Side-chain swaps in a nanobody against a Microlunatus Hpt domain

The target is an Hpt domain-containing protein from Microlunatus: MGEHDAMMARFVHDYLELLDHRVSSIRHHLDQRNFMTAHVALLSLESTSVMVGAEELASAAGRLREAVEEGERDEVDDLMADVAGEAERTREQLGEGGTAPRADQPEP

The starting nanobody, numbered sequentially along its chain like the target: DVQLQESGGGLVQAGGSLRLSCAASGSISDLLVAGWWRQAPGKEREFVARIFRDGSTSLADSVKGRFTISIDSAENTLALQMNRLKPEDTAVYYCFAVGDDDYWGQGTQVTVSS

Computed backbone of the complex, before any changes:
Amino acid sequence: MGEHDAMMARFVHDYLELLDHRVSSIRHHLDQRNFMTAHVALLSLESTSVMVGAEELASAAGRLREAVEEGERDEVDDLMADVAGEAERTREQLGEGGTAPRADQPEP
Amino acid sequence: DVQLQESGGGLVQAGGSLRLSCAASGSISDLLVAGWWRQAPGKEREFVARIFRDGSTSLADSVKGRFTISIDSAENTLALQMNRLKPEDTAVYYCFAVGDDDYWGQGTQVTVSS
Repeated sequence: MGEHDAMMARFVHDYLELLDHRVSSIRHHLDQRNFMTAHVALLSLESTSVMVGAEELASAAGRLREAVEEGERDEVDDLMADVAGEAERTREQLGEGGTAPRADQPEP
Repeated sequence: DVQLQESGGGLVQAGGSLRLSCAASGSISDLLVAGWWRQAPGKEREFVARIFRDGSTSLADSVKGRFTISIDSAENTLALQMNRLKPEDTAVYYCFAVGDDDYWGQGTQVTVSS
């Protein structure tokens, strides 16, 4: 495995290890009406999802981030559910691609 | 370790201009996105503007056409140019950045008198 491929595999592994925590943290901050902190967490999730090629999760995070930016409180719950659903699919897709999902992690 | 510090706030007459700066202790060019939120007295914090590393920007509808966000890589600062200020722009302005970690500034007061 080349040096670039090894770095990417480690990045994807670390991304997946943190994914459930990141999604749970965003949900928690939104529930607490801590929109400023949720916004920053969403920007981080969106950006790292692009870097690992998780395009659907990046898109879902972007839509929720936009709703937060626009102050659209009514859409937050549905968009958060979209983020959670895409995160589950991303874990399955990247796990199949050479980084298995951690079997002992709780689901969101 | 990146730290953020806002400056440039103050008192200004309606119709005037201010330029807020947010200085980063680390390299700002390594950040993925940076921007500003604000909080007026007795109100929820609201988004103001953000800029991605690729230069794409977004501004809240309430400030479009009046505010401009930019990054000065040479000075290692994030800037918010605020023109045609209105009393409703009165708030504490917080800069933020996202990179290896998430970073927040301490806030700077902007007061716009009528």

All structures and binding changes here are computer predictions, not laboratory measurements.

The first design puts proline in place of the binder's Leu32, in CDR1, and tyrosine in place of Arg50, in CDR2. Against the starting nanobody, the computed effect on binding is negative. Leu32 only grazes target Ser47, whereas Arg50 forms a salt bridge with target Glu69. Tyrosine cannot supply that charge and proline may distort the loop, but the variant has no reliable pose, and either swap could be responsible.

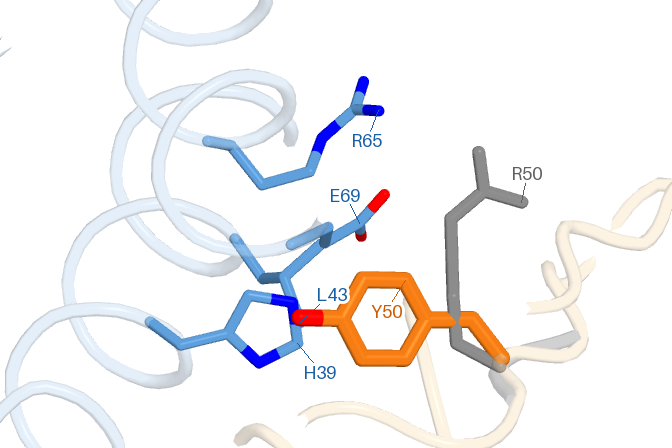
Tyrosine in place of Arg50, overlaid on the starting pose near target Arg65 and Glu69, with the old side chain gray, the new one orange and target residues blue. In every panel, a dashed line is a polar contact in that particular model; some don't hold up in repeat predictions, and the text doesn't count them.

Given lysine in place of Arg50 alone, the binder is expected to surpass the starting nanobody. Lysine keeps the salt bridge to Glu69 and, like arginine, lies near the positive target Arg65. It also packs against target Leu43, which gains a contact with binder Val98 and loses one with binder Phe52. The slimmer cation may simply fit better here. This design becomes the parent, the best so far, on which further swaps are made.

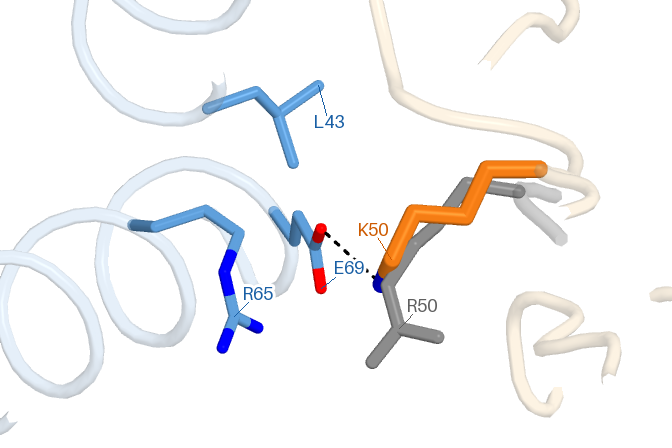
Lysine in place of Arg50, with target Leu43, Arg65 and Glu69.

In CDR3, serine in place of Phe96 and tryptophan in place of Val98 together make the binder, by prediction, much worse at holding the target. In the parent, Phe96 rests on target His39, Val40 and Leu43, and Val98 on Val40, Leu43 and Ser44. No dependable pose emerges. Serine could leave a cavity and tryptophan could crowd the helix, but the pair cannot separate these effects.

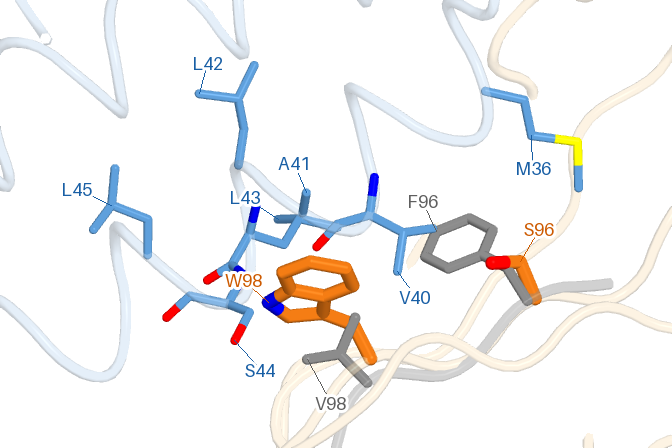
Serine and tryptophan in place of Phe96 and Val98, overlaid on the parent's pose near target Val40, Leu43 and Ser44.

Bearing only aspartate in place of Phe96, the binder is predicted to bind far less strongly. The model cannot place it with confidence. A short, charged side chain probably fails to cover Val40 and Leu43 as the ring does, and burying a carboxylate there would be costly.

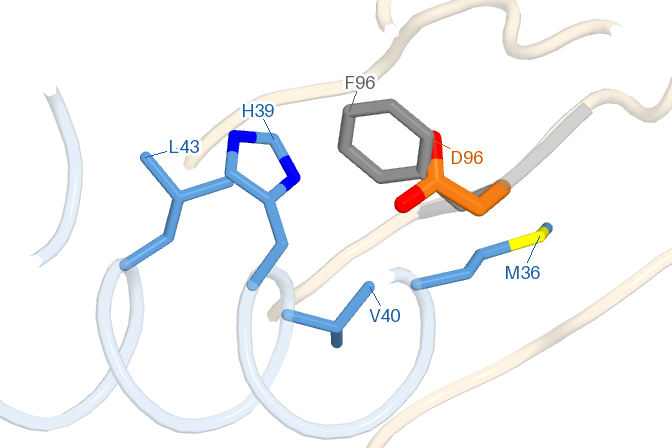
Aspartate in place of Phe96, overlaid on the parent's pose near target His39, Val40 and Leu43.

If glutamate is introduced in place of Val98, modelled binding weakens sharply. Again the pose is uncertain. Valine's small hydrocarbon side chain suits Val40 and Leu43, whereas glutamate is longer and would have to shed water with no positive partner among valine's contacts.

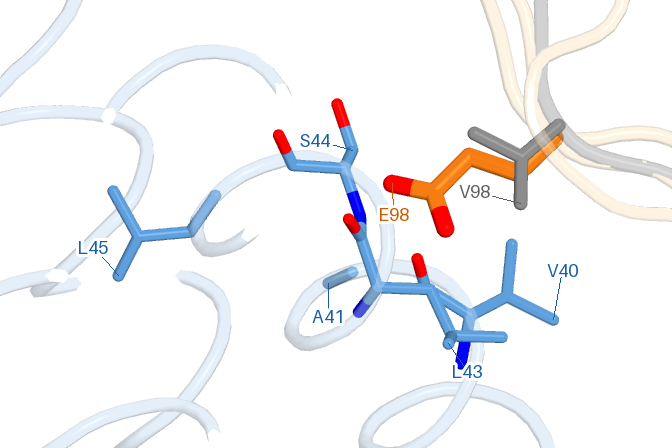
Glutamate in place of Val98, overlaid on the parent's pose near target Val40, Leu43 and Ser44.

With asparagine in place of Val98, the predicted complex is much looser than the parent's. This variant also lacks a trustworthy pose. Asparagine is neutral and closer to valine in size, so charge alone cannot account for the losses here. The site seems to want valine's nonpolar character, its shape, or both.

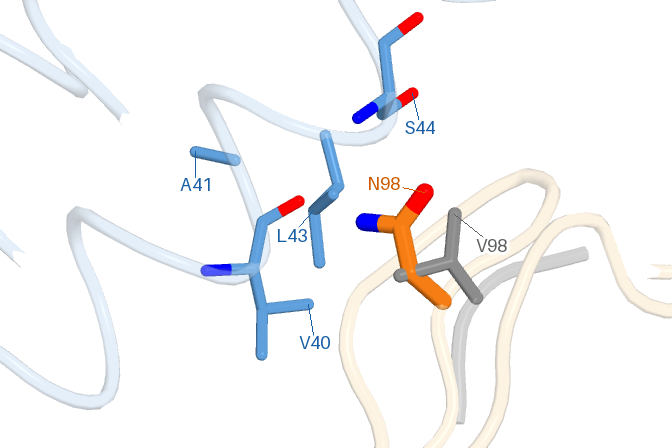
Asparagine in place of Val98, overlaid on the parent's pose near target Val40, Leu43 and Ser44.

Further along CDR3, leucine in place of Asp102 has a strongly positive computed effect on binding. Aspartate lies against target Val40, while leucine keeps that contact and reaches target Ala41. Trading a charge for hydrocarbon beside these nonpolar residues plausibly explains the gain, even though binder Lys50 loses touch with Leu43. The new parent carries Lys50 and Leu102.

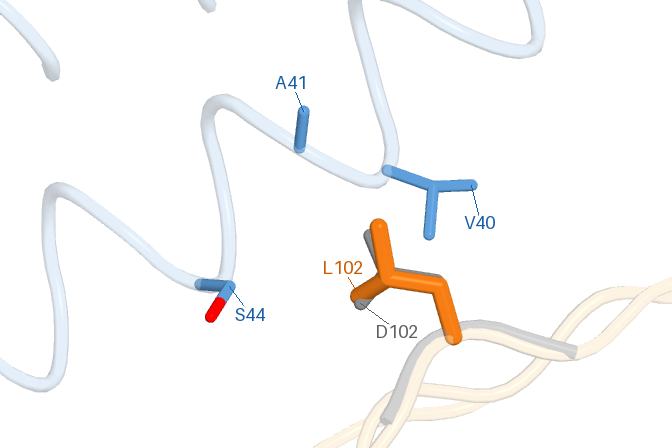
Leucine in place of Asp102, with target Val40, Ala41 and Ser44.

Given threonine in place of Phe96, the variant is expected to fall far short of this parent. Its position on the target is unresolved. Threonine suits a beta strand, but is probably too small and polar to span His39, Val40 and Leu43.

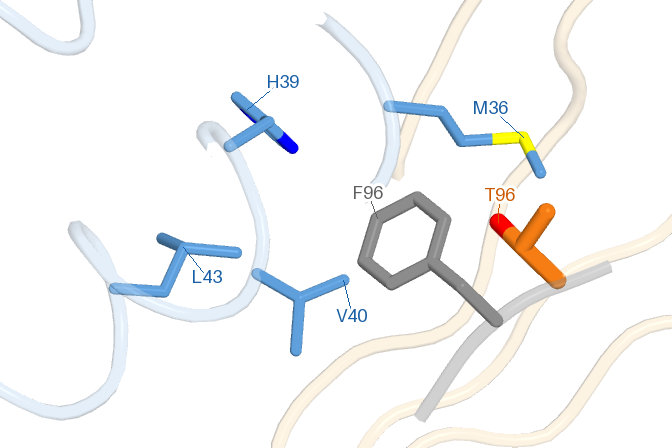
Threonine in place of Phe96, with target His39, Val40 and Leu43.

According to the prediction, leucine in place of Phe96 makes the binder much worse at holding the target. No convincing pose is found. Since leucine is hydrophobic too, this suggests that the site needs the size or flat face of the ring as well.

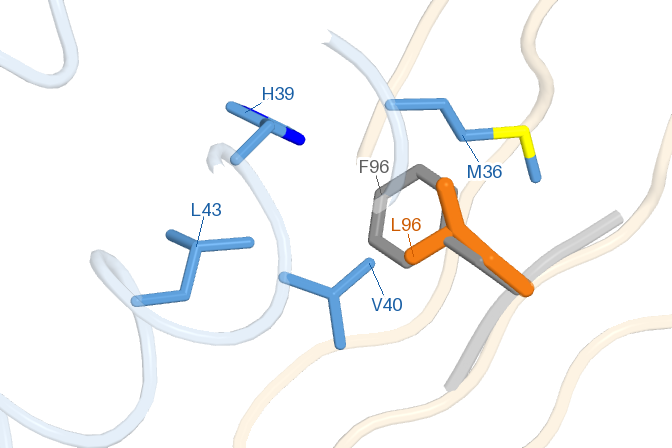
Leucine in place of Phe96, overlaid on the parent's pose near target His39, Val40 and Leu43.

Bearing histidine in place of Lys50 and proline in place of Phe96, the binder is predicted to bind far more weakly. Histidine is short and mostly neutral, a poor partner for Glu69, while proline removes both the ring and a backbone hydrogen-bond donor. The variant has no settled pose, and the loss cannot be divided between the swaps.

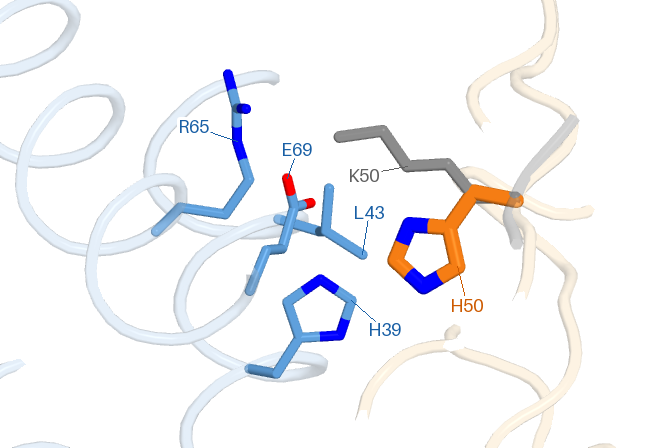
Histidine in place of Lys50, overlaid on the parent's pose near target Arg65 and Glu69.

If proline alone goes in place of Lys50, computed binding drops steeply. Proline cannot form lysine's salt bridge with Glu69 and may also disturb the strand. With the pose in doubt, both explanations remain open.

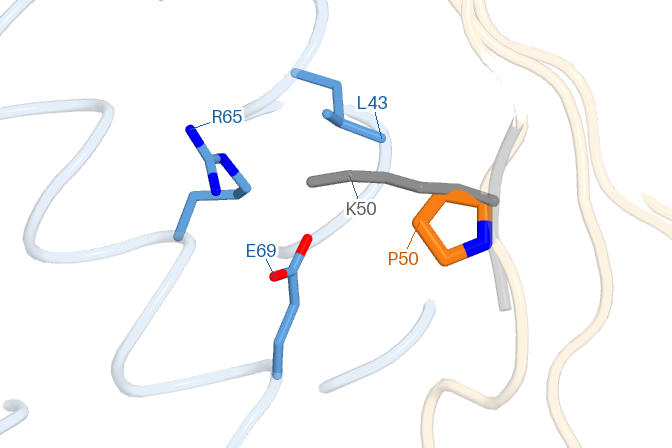
Proline in place of Lys50, overlaid on the parent's pose near target Leu43, Arg65 and Glu69.

With leucine in place of Val33, in CDR1, and asparagine in place of Phe96, the modelled complex is much looser. In the parent, both residues touch Leu43, but the variant cannot be placed reliably. Losing Phe96 could well suffice, so we learn little about position 33.

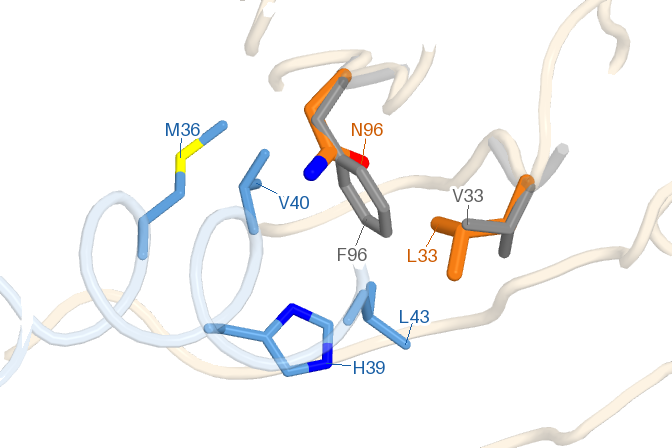
Leucine and asparagine in place of Val33 and Phe96, overlaid on the parent's pose near target His39, Val40 and Leu43.

Restoring arginine in place of Lys50 is computed to be strongly negative for binding. The salt bridge to Glu69 survives, and Arg65 remains close. What changes is the packing on Leu43, which regains binder Phe52 and loses binder Val98, reversing the earlier shift. Lysine is thus favored with either aspartate or leucine at 102, perhaps because the bulkier arginine keeps CDR3 from seating as well.

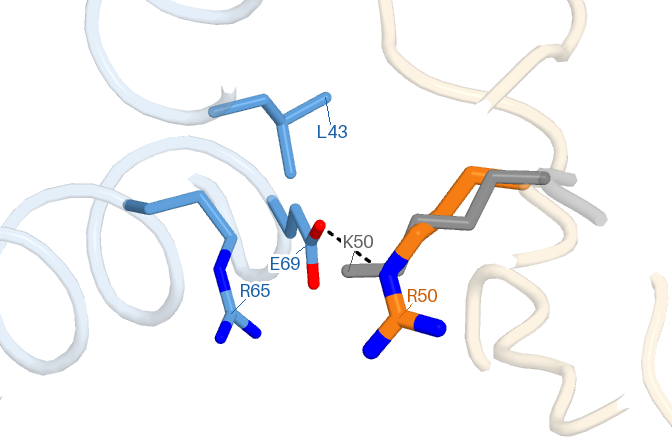
Arginine in place of Lys50, with target Leu43, Arg65 and Glu69.

Given phenylalanine in place of Leu32 and tyrosine in place of Phe52, in CDR2, the variant is expected to surpass the parent. Phe32 packs against Ser47, which leucine only skims. Tyr52 brushes Leu43 and Arg65, where Phe52 has no consistent contact in the parent. Either added contact could help, and both swaps join Lys50 and Leu102 in the new parent.

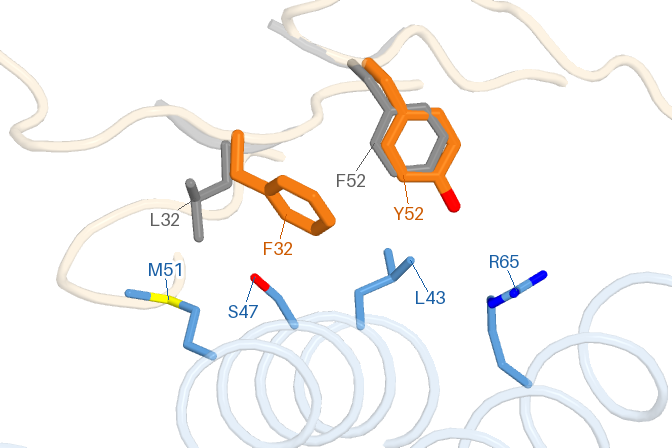
Phenylalanine and tyrosine in place of Leu32 and Phe52, with target Leu43, Ser47 and Arg65.

According to the prediction, leucine in place of Phe32 with glycine in place of Val33 leaves the binder much worse at holding the target. Leu32 meets target Met51 instead of Ser47, and glycine gives up valine's contact with Leu43. Binder Tyr52 now packs on Leu43, apparently without compensating. A gap or a floppier loop at 33 is a plausible cause, though the change at 32 may contribute.

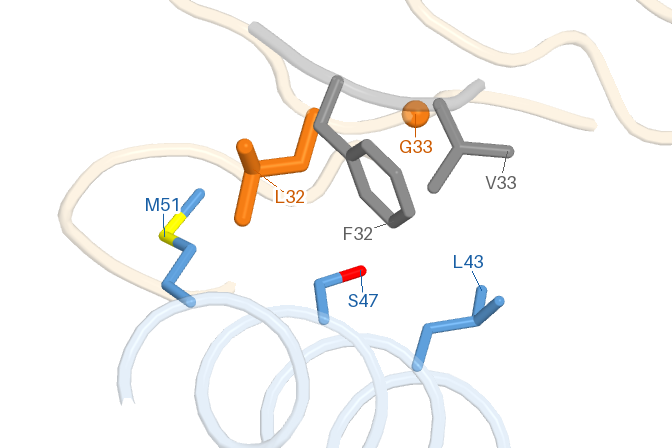
Leucine and glycine in place of Phe32 and Val33, with target Leu43, Ser47 and Met51.

Bearing leucine in place of Val33 and phenylalanine in place of Leu102, the binder is predicted to bind far less strongly. No reliable pose results. Both swaps enlarge a nonpolar side chain, one against Leu43 and the other against Val40 and Ala41, so crowding at either site is possible.

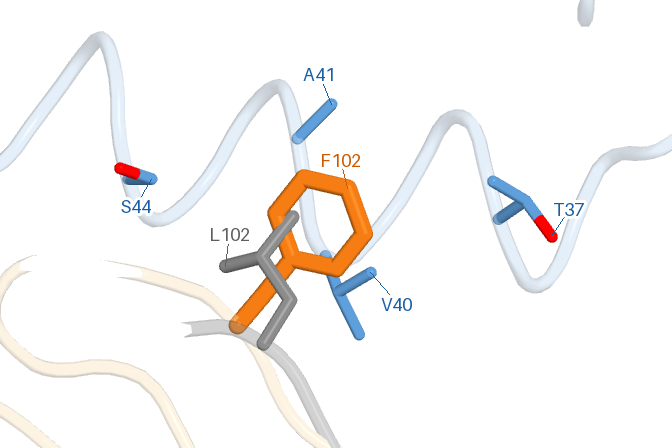
Phenylalanine in place of Leu102, with target Val40, Ala41 and Ser44.

If leucine is introduced in place of Val98, modelled binding weakens greatly. Leucine keeps the contact with Leu43 but loses Val40 and Ser44, and binder Leu102 comes away from Ala41. One extra carbon and a different branch point seem enough to unsettle the packing of CDR3.

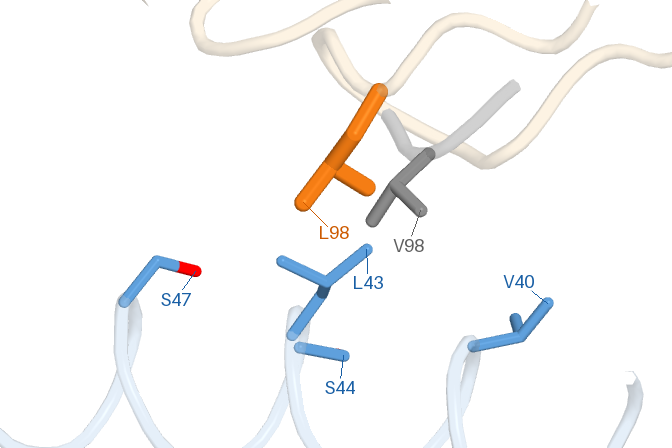
Leucine in place of Val98, with target Val40, Leu43 and Ser44.

With leucine in place of Phe96, now alongside Phe32 and Tyr52, the predicted complex is much looser than the parent's. The pose is once more uncertain. The gains elsewhere apparently cannot replace the ring's packing on His39, Val40 and Leu43.

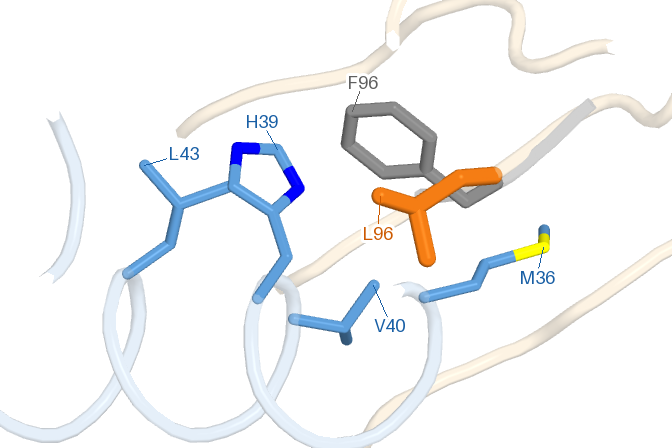
Leucine in place of Phe96, overlaid on the parent's pose near target Met36, His39, Val40 and Leu43.

The best design overall carries Phe32, Lys50, Tyr52 and Leu102. It has a confidently modelled interface and is predicted to bind far better than the starting nanobody.

Its sequence is: DVQLQESGGGLVQAGGSLRLSCAASGSISDLFVAGWWRQAPGKEREFVAKIYRDGSTSLADSVKGRFTISIDSAENTLALQMNRLKPEDTAVYYCFAVGDDLYWGQGTQVTVSS

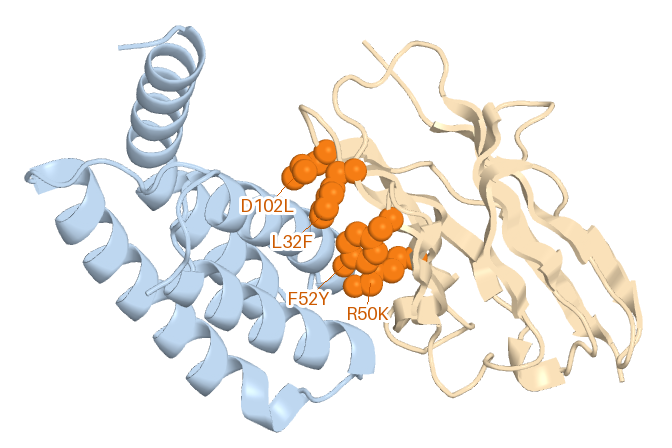
The final complex, with the target pale blue, the binder pale orange and the side chains that differ from the start as orange spheres.

The predictions favor close nonpolar packing on the target helix bearing His39, Val40, Ala41 and Leu43. On the binder, that means phenylalanine at 96, compact valine at 98 and leucine rather than aspartate at 102. At 50 they favor lysine, even over arginine, opposite target Glu69. Phe32 and Tyr52 are supported as a pair, and Val33 is worth keeping, although it is never changed alone.

The binder's framework also carries the modelled interface, though no swap tests it. Trp37 packs on target Phe35, Met36, His39 and Val68 and hydrogen-bonds to His39. Phe47 lies against His39 and Glu69, Arg45 and Tyr94 against Met36, and Trp104 against Val40, while Glu44 forms a salt bridge with target Arg33. The predictions argue against smaller or polar residues at binder position 96, longer or polar ones at 98, and losing the charge at 50. Hydrophobicity alone is not enough, since leucine is favored at 102 and strongly disfavored at 96 and 98.